Q: The target is a DUF4304 domain-containing protein from Thermomonosporaceae: MTDAPGRGPTPYDPQRYDELTKGVATLLAQAAPAGWKRIDMKALMTVGVSDVALTVVLRDGTSPQMELPRDVIGMLGELRSMMYRPGEGTWLSMRLMMDPPGTYYTSFNNDYDPLWEPELTAGEWSADLAAFPRDDEHVPGWLRDRLQEAR

The starting nanobody is: QVQLQESGGGLVQPGGSLRLSCAASGFTSRYYYMSWVRQAPGEGREWVSYINGKGNYKYYADSVKGRFTIARDNVKNTLYLLMDSLKSDDTAVYYCARSLYPYISPESLEGYAVWGQGTQVTVSS

The two are predicted to dock like this:
Amino acid sequence: MTDAPGRGPTPYDPQRYDELTKGVATLLAQAAPAGWKRIDMKALMTVGVSDVALTVVLRDGTSPQMELPRDVIGMLGELRSMMYRPGEGTWLSMRLMMDPPGTYYTSFNNDYDPLWEPELTAGEWSADLAAFPRDDEHVPGWLRDRLQEAR
Amino acid sequence: QVQLQESGGGLVQPGGSLRLSCAASGFTSRYYYMSWVRQAPGEGREWVSYINGKGNYKYYADSVKGRFTIARDNVKNTLYLLMDSLKSDDTAVYYCARSLYPYISPESLEGYAVWGQGTQVTVSS
Repeated sequence: MTDAPGRGPTPYDPQRYDELTKGVATLLAQAAPAGWKRIDMKALMTVGVSDVALTVVLRDGTSPQMELPRDVIGMLGELRSMMYRPGEGTWLSMRLMMDPPGTYYTSFNNDYDPLWEPELTAGEWSADLAAFPRDDEHVPGWLRDRLQEAR
Repeated sequence: QVQLQESGGGLVQPGGSLRLSCAASGFTSRYYYMSWVRQAPGEGREWVSYINGKGNYKYYADSVKGRFTIARDNVKNTLYLLMDSLKSDDTAVYYCARSLYPYISPESLEGYAVWGQGTQVTVSS
């Protein structure tokens, strides 16, 4: 059986939403170095690609490298699927910020250019809109421009 | 068309080292996870390592952790596996693969869309 979170829309489940967001926060806290006072995860994601940046700040003000727990991206994919709204798409980026001992905050971006660097190809954006369709009125101008770029 | 071509395999003594390469063509996306997967004679395929598109998140099977290093060069569109402290149990055909999705489940090989032809690694005295 294929287990493929993030392939396309699934029904919203508020209990599962809470489990996934708390689960991500828990995994990040477990991976963080001792003495952390802020964890900041910024995740850009489509059906085919992802880019996750982690920043951790310690009480002494330093920001060492932090490993990304391997289950996080699949959990984010599952969130993308259940947060799809017919005709409106799903989020293109999200941010999770944490303070000790485990307070966390999430935000989701549905419509602003997430600013992939380097930029995704038109084909990569098209694949995401095929998996998570949007009505024309919900396709932002920047995304329409990306879909029309050759190369 | 998307193609993956492995090289760098060979015969090596226990404790030796090899560097495998995987040249990718037909795609340039720096955001795809890529993996090394191996298949020993008479066995199923076993995940070895994967790396995210930018190359800054690296993951290893317990059997190779500390001995193998995965890396990629996105300018050359090439994936590498540096194998140190090789053991007879590492004898296998090694494949590189590109992910189908923005993540990888190591236990499920169905998440890989494109596979190379493989390169043989033989560790024997």

A: Every structure and binding effect discussed here is a computational prediction, not a measurement.

Q: Numbering sequentially along each chain, what does E107Y in the binder's CDR3 do?

A: Computed binding goes down sharply. E107 forms a salt bridge with target R70, whereas the tyrosine variant cannot be placed reliably on the target. A bulky, neutral ring is probably a poor substitute for a negative charge beside that arginine.

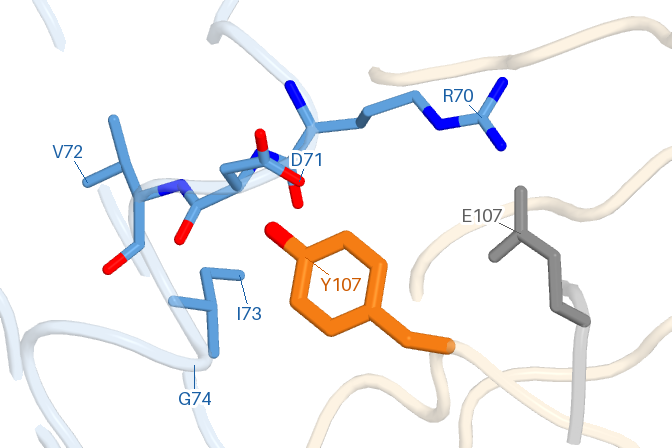
E107Y is overlaid on the starting pose near target R70, D71 and I73, with the old side chain gray, the new one orange and target residues blue. Each close-up shows one of several predicted models, with close polar atoms joined by dashes; only those that persist from model to model count as bonds in the text.

Q: What about Y59F, in CDR2?

A: It is predicted to be very damaging. Binder Y59 rests against target R70 and hydrogen-bonds to the backbone of target L68. Phenylalanine lacks only the hydroxyl, yet no dependable pose emerges, which suggests that this hydrogen bond helps anchor the binder.

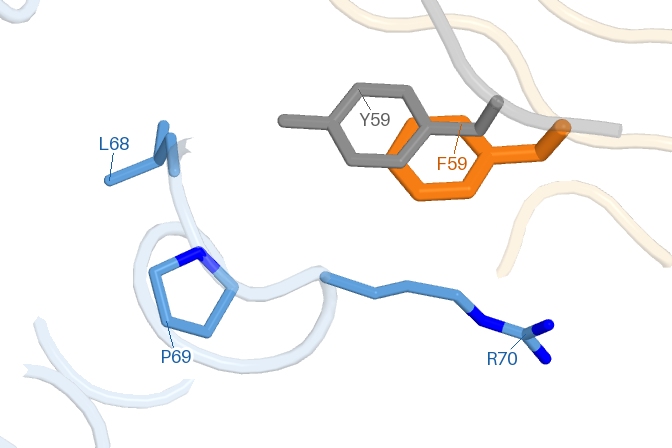
Y59F is shown beside target L68, P69 and R70.

Q: And Y59T at the same position?

A: Predicted affinity is far lower, and the binding mode is again uncertain. Threonine has a hydroxyl, but it is presumably too short to reach the target's L68 backbone, and it has no ring to lay against R70.

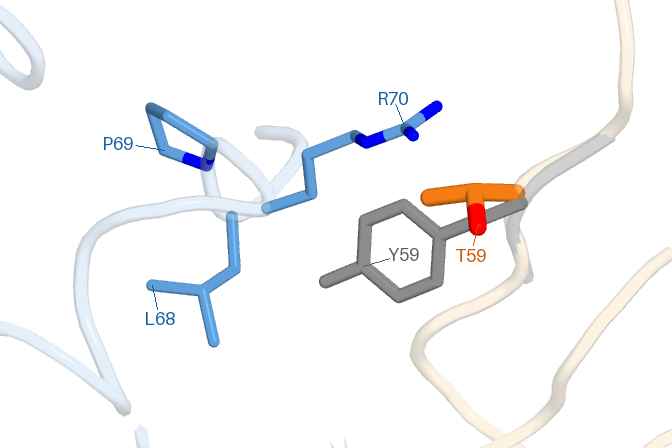
Y59T is overlaid on the starting pose near target L68, P69 and R70.

Q: How does S29T in CDR1 fare?

A: Predicted binding is essentially unchanged, so the starting design remains the parent for the next trial. Neither serine nor threonine touches the target consistently, and there seems to be room for the extra methyl group.

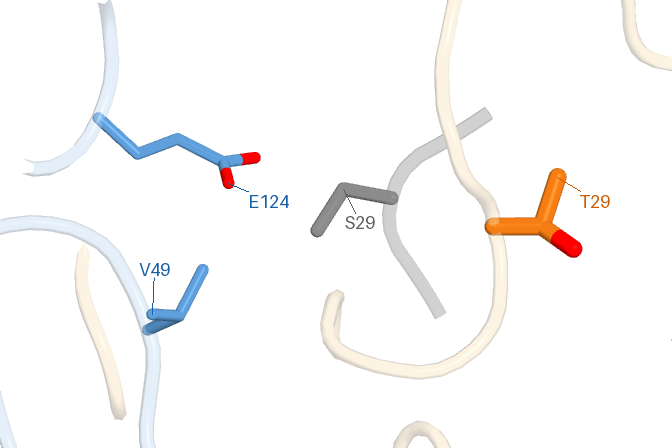
S29T is shown with target V49 and E124.

Q: What happens with N52S in CDR2?

A: Computed binding goes up, and this variant becomes the parent. Neither side chain makes a lasting contact with the target, so the contacts do not explain the gain. A smaller residue might help the loop settle, but that is conjecture.

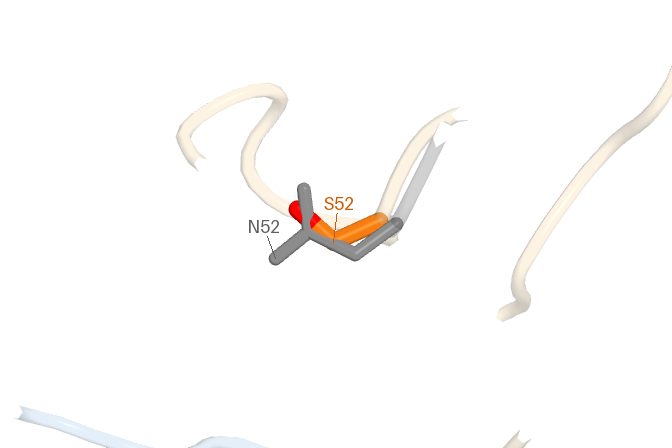
N52S is shown with no target residue near enough to be drawn.

Q: What does Y33W+Y57F+Y101V do, with a mutation in each CDR?

A: It underperforms the parent in silico. Binder W33 stays against target I73 and adds a hydrogen bond to S50. Binder F57 lies against target V52, L54 and L68 but loses tyrosine's hydrogen bond to the V52 backbone, which binder N56 now engages. Binder V101 still meets target R7 but no longer A4.

Elsewhere, binder P102 loses its contacts with target M45 and V47 and its backbone hydrogen bond to S50, although binder E107 gains a salt bridge to target R70 that is not steady in this parent. No single mutation can be blamed.

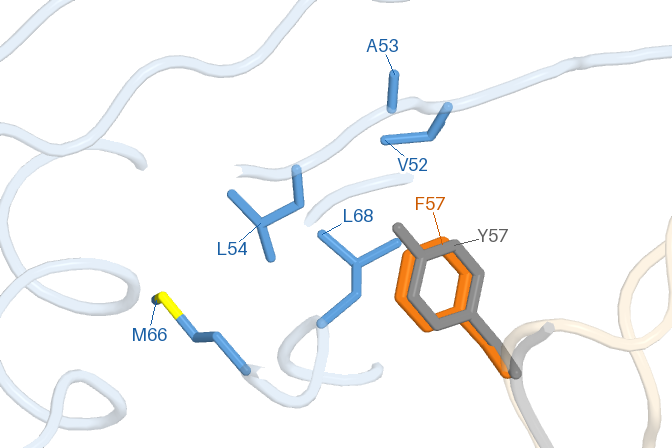
Y57F is shown with target V52, L54 and L68.

Q: How about R30K+Y57P, in CDR1 and CDR2?

A: Predicted binding is greatly reduced, with no trustworthy pose. In the parent, R30 only grazes target P118, while Y57 sits against target V52 and L68 and hydrogen-bonds to the V52 backbone. Lysine preserves the charge, whereas proline removes the aromatic ring and constrains the backbone. Y57P is therefore the likelier cause, though it is not tested alone.

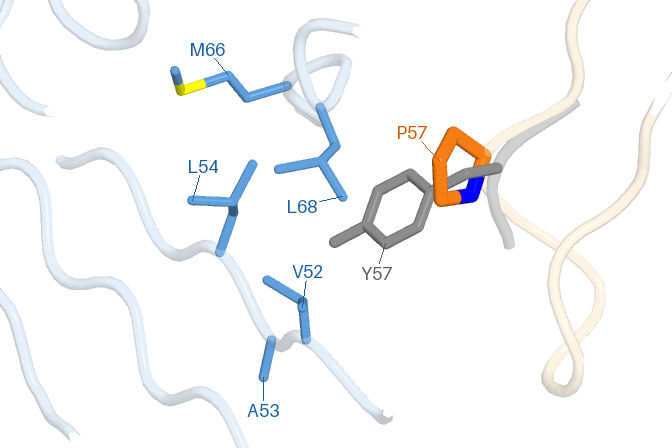
Y57P is overlaid on the parent's pose near target V52, L54 and L68.

Q: What comes of Y33A+Y59F, in the same two loops?

A: Computed binding drops steeply, and the binder adopts a different pose. Alanine gives up the contact that binder Y33 makes with target I73. Binder F59 still leans on target R70 but cannot hydrogen-bond to the L68 backbone. Y59F alone is already very damaging in the starting design, so the cost of Y33A is unclear.

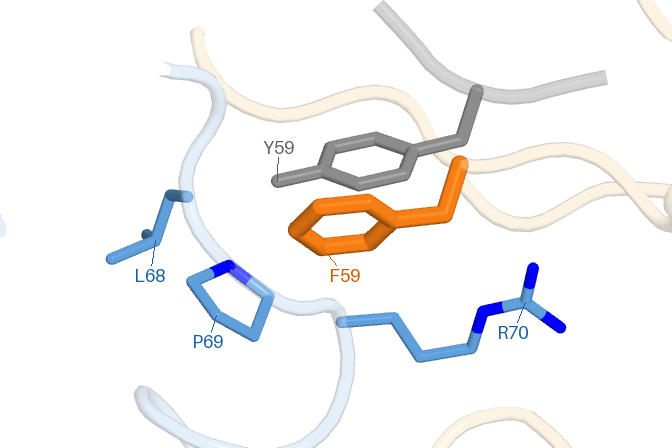
Y59F is shown next to target L68, P69 and R70.

Q: And R30S+Y32W+Y50D, also spanning CDR1 and CDR2?

A: Predicted affinity is lower. Binder S30 brushes target P118 much as arginine does. Binder W32 keeps the contact with target V49 and the hydrogen bond to E124, but trades packing against E124 for G48. Binder D50 forms a salt bridge with target R70, which tyrosine hardly reaches.

These look reasonable locally, but the pose shifts. Binder Y101 leaves target A4 and R7 for I73, and binder P102 loses target V47. The disturbance to CDR3 may outweigh the new charge pair.

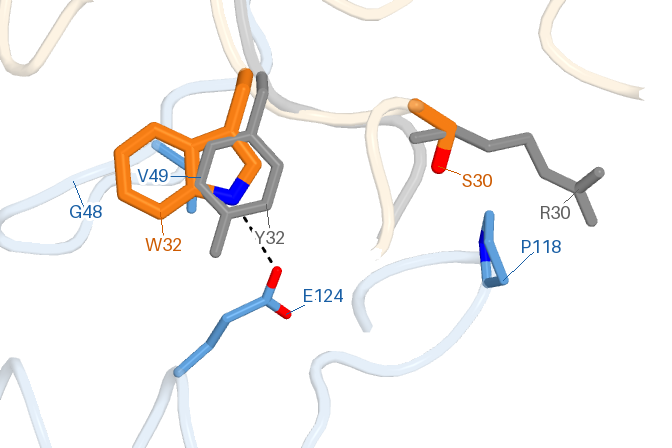
Y32W and R30S are shown with target G48, V49, P118 and E124.

Q: What is the result of Y59W+L100Q, in CDR2 and CDR3?

A: The pair is predicted to be advantageous, and both mutations join N52S in the parent. Tryptophan can donate a hydrogen bond through its ring NH, so binder W59 retains the bond to the target's L68 backbone, while its larger ring covers L68 as well as R70. Binder position 100 only skims target V47 and G48, as either leucine or glutamine.

Among the other changes, binder Y33 gains packing and a hydrogen bond with target S50, binder Y57 loses its bond to target V52, and binder P102 loses target M45 and V47. This trial alone cannot divide the credit.

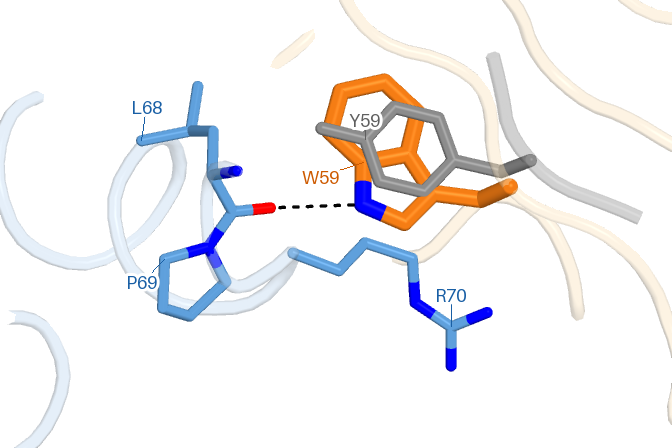
Y59W is shown beside target L68, P69 and R70.

Q: How does R30S+W59Y compare with that parent?

A: It underperforms in silico. Here binder R30 rests on target P118, which the shorter serine scarcely reaches. Binder Y59 keeps the backbone hydrogen bond to target L68 but loses tryptophan's packing against that residue. Binder Y33 also lets go of target S50, while binder Y57 regains its bond to target V52.

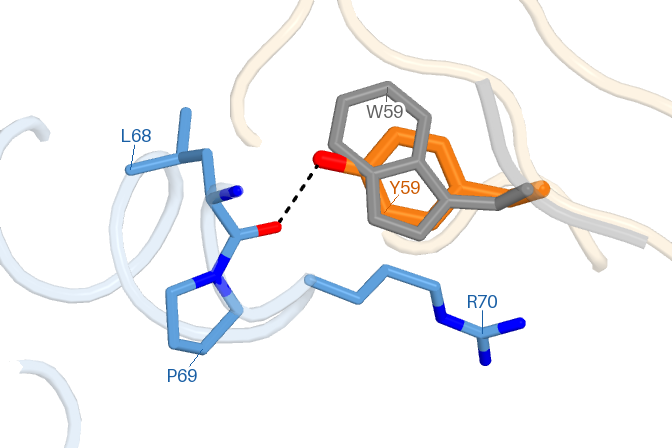
W59Y is shown with target L68, P69 and R70.

Q: And W59Y by itself?

A: Predicted binding is reduced here too, with the same contact changes at binder positions 33, 57 and 59. Tryptophan is thus preferred in this parent, plausibly for its broader packing. The reversal is also enough to account for the previous result, which suggests that R30S matters little.

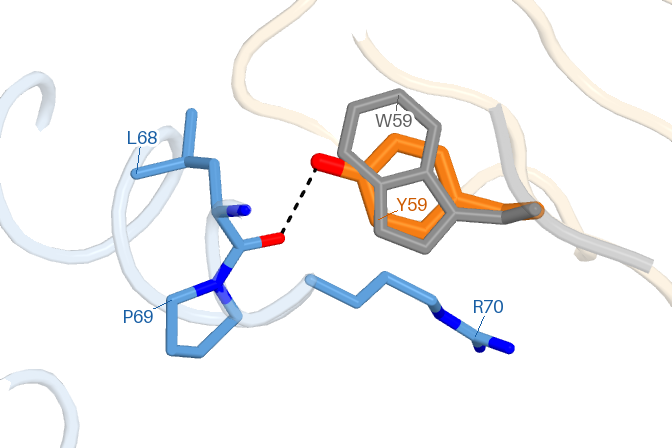
W59Y is shown near target L68, P69 and R70.

Q: What does Y57S+Y101A do, across CDR2 and CDR3?

A: Computed binding goes down a long way, and the complex has no well-defined arrangement. In the parent, Y57 covers target V52 and L68 and hydrogen-bonds to the L54 backbone, while binder Y101 lies against target R7. Such small replacements probably leave both patches uncovered, though their effects cannot be separated.

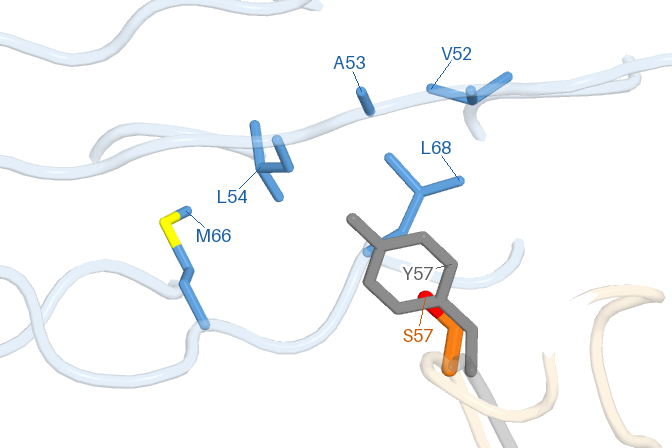
Y57S is shown with target V52, L54 and L68.

Q: What about S29F+W59Y?

A: This is predicted to be very damaging, more so than W59Y alone. The contact changes of that reversal recur, and binder Y103 gains a hydrogen bond to the backbone of target V47. The extra loss points to S29F, but binder F29 has no persistent target contact to explain it. Since threonine is tolerated here, a large ring may simply be too much for the CDR1 loop.

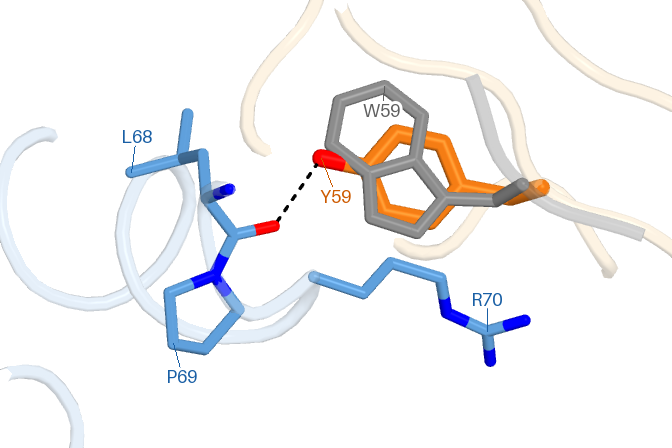
W59Y is shown alongside target L68, P69 and R70.

Q: How does K54H+Y101Q fare, in CDR2 and CDR3?

A: Predicted affinity is much lower. Binder K54 lies against target D51 and forms a salt bridge with it, while histidine, which is mostly neutral, offers only a hydrogen bond. Binder Q101 makes glancing contact with target R7 and V47 in place of tyrosine's packing against R7. Binder I104 picks up target A4, and binder Y103 loses target G6. Losing the charge, the ring or both could be responsible.

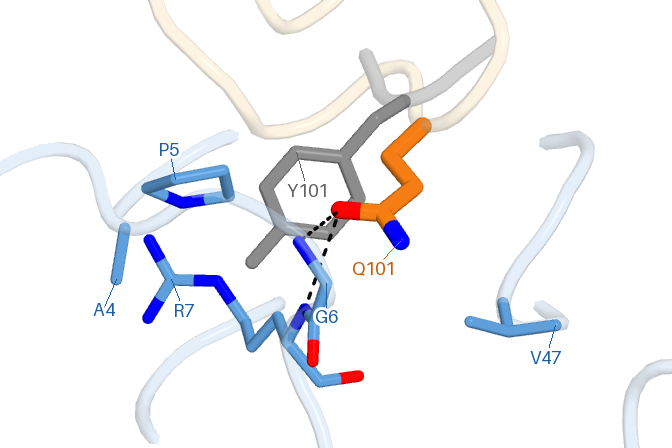
Y101Q is shown with target A4, R7 and V47.

Q: What happens with R30S+W59Y+S99V, which involves all three CDRs?

A: It outperforms the parent in silico, and all three mutations are carried forward. Because R30S+W59Y underperforms on the same parent, the credit goes to S99V. Binder S30 loses touch with target P118, while binder Y59 keeps its hydrogen bond and now lies against both target L68 and R70.

Binder V99 only grazes target G48, where serine has no regular contact, so it may act indirectly, with its branched, nonpolar side chain shaping the base of CDR3. Elsewhere, binder Y50 settles against target R70, and binder Y57 and Y103 gain hydrogen bonds to the backbone of target V52 and V49, respectively. In exchange, binder Y33 loses target S50, and binder Y57 loses its bond to target L54.

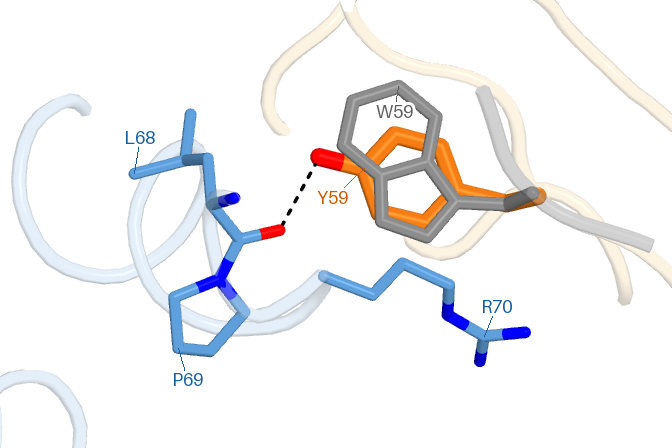
W59Y is shown next to target L68, P69 and R70.

Q: What does I104G in CDR3 do?

A: Predicted binding is sharply reduced. Binder I104 only brushes target A4, P5 and R7, and glycine makes no stable contact, but the neighbours rearrange. Binder Y101 gains target M45 and G77, binder P102 moves from target G48 to I73, and binder Y103 loses target M45 and a hydrogen bond to the T46 backbone. Isoleucine probably supports a loop shape that flexible glycine cannot hold.

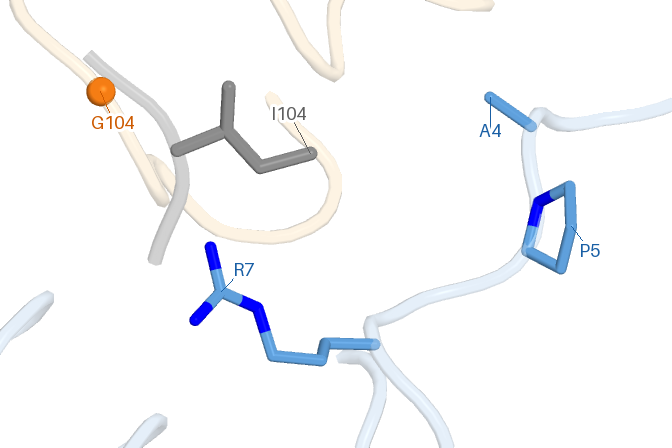
I104G is shown with target A4, P5 and R7.

Q: And P102R, in the same loop?

A: Computed binding falls heavily, and the variant finds no convincing pose. Binder P102 fits against target G48, in a loop flanked by valines. A long, charged arginine probably suits that surface poorly, and it also removes proline's stiffening of CDR3.

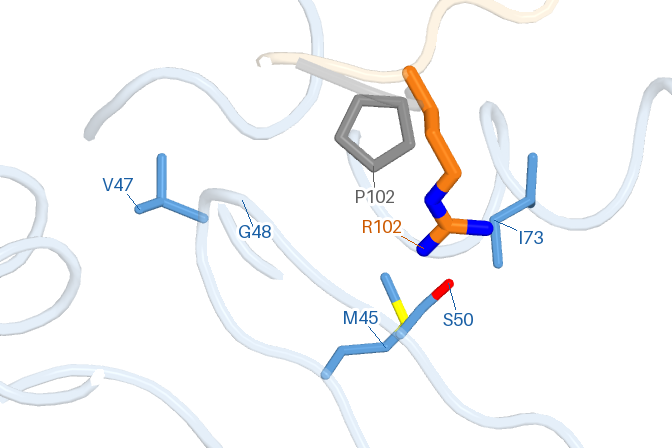
P102R is overlaid on the parent's pose near target M45, V47, G48, S50 and I73.

Q: Which design is best overall?

A: The one carrying R30S+N52S+S99V+L100Q, with position 59 back at tyrosine. Its predicted affinity is far higher than that of the starting design, and its interface is modelled with confidence.

Its sequence is: QVQLQESGGGLVQPGGSLRLSCAASGFTSSYYYMSWVRQAPGEGREWVSYISGKGNYKYYADSVKGRFTIARDNVKNTLYLLMDSLKSDDTAVYYCARVQYPYISPESLEGYAVWGQGTQVTVSS

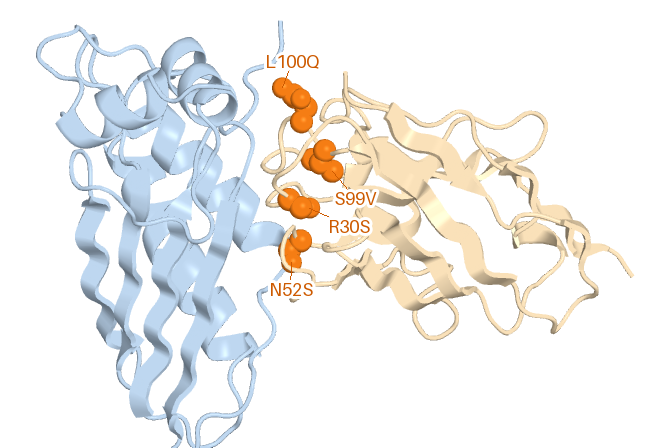
The whole final complex is shown with the target pale blue, the binder pale orange and the side chains that differ from the start as orange spheres.

Q: What does this target want from a binder?

A: The predictions favor aromatic side chains that both cover the target's surface and hydrogen-bond to its backbone. Binder position 59 is the clearest case, needing a ring with a donor for target L68, either tyrosine or tryptophan. Binder Y57 plays a similar part at target V52, and binder Y103 bonds to target T46 and V49 while lying among M45, V47 and I73. In CDR1, Y31 covers target V49, P118 and L120, and binder Y32 bonds to the side chain of target E124. Y31 and Y103 are never mutated, so their importance is inferred from contacts alone.

The predictions also favor complementary charges, with binder K54 facing target D51 and binder E107 facing target R70, an arginine further surrounded by binder Y50, Y59 and P106. Positions with little direct contact count as well: the binder does best with serine at 52 and valine at 99, and with Y101, P102 and I104 retained in CDR3.

They disfavor removing the donor or the ring at binder position 59, replacing the acid at 107 with tyrosine, and putting arginine at 102 or glycine at 104. On the weaker evidence of combined mutations, they also argue against a bulky residue at 29, losing the charge at 54, and giving up the tyrosines at 57 and 101.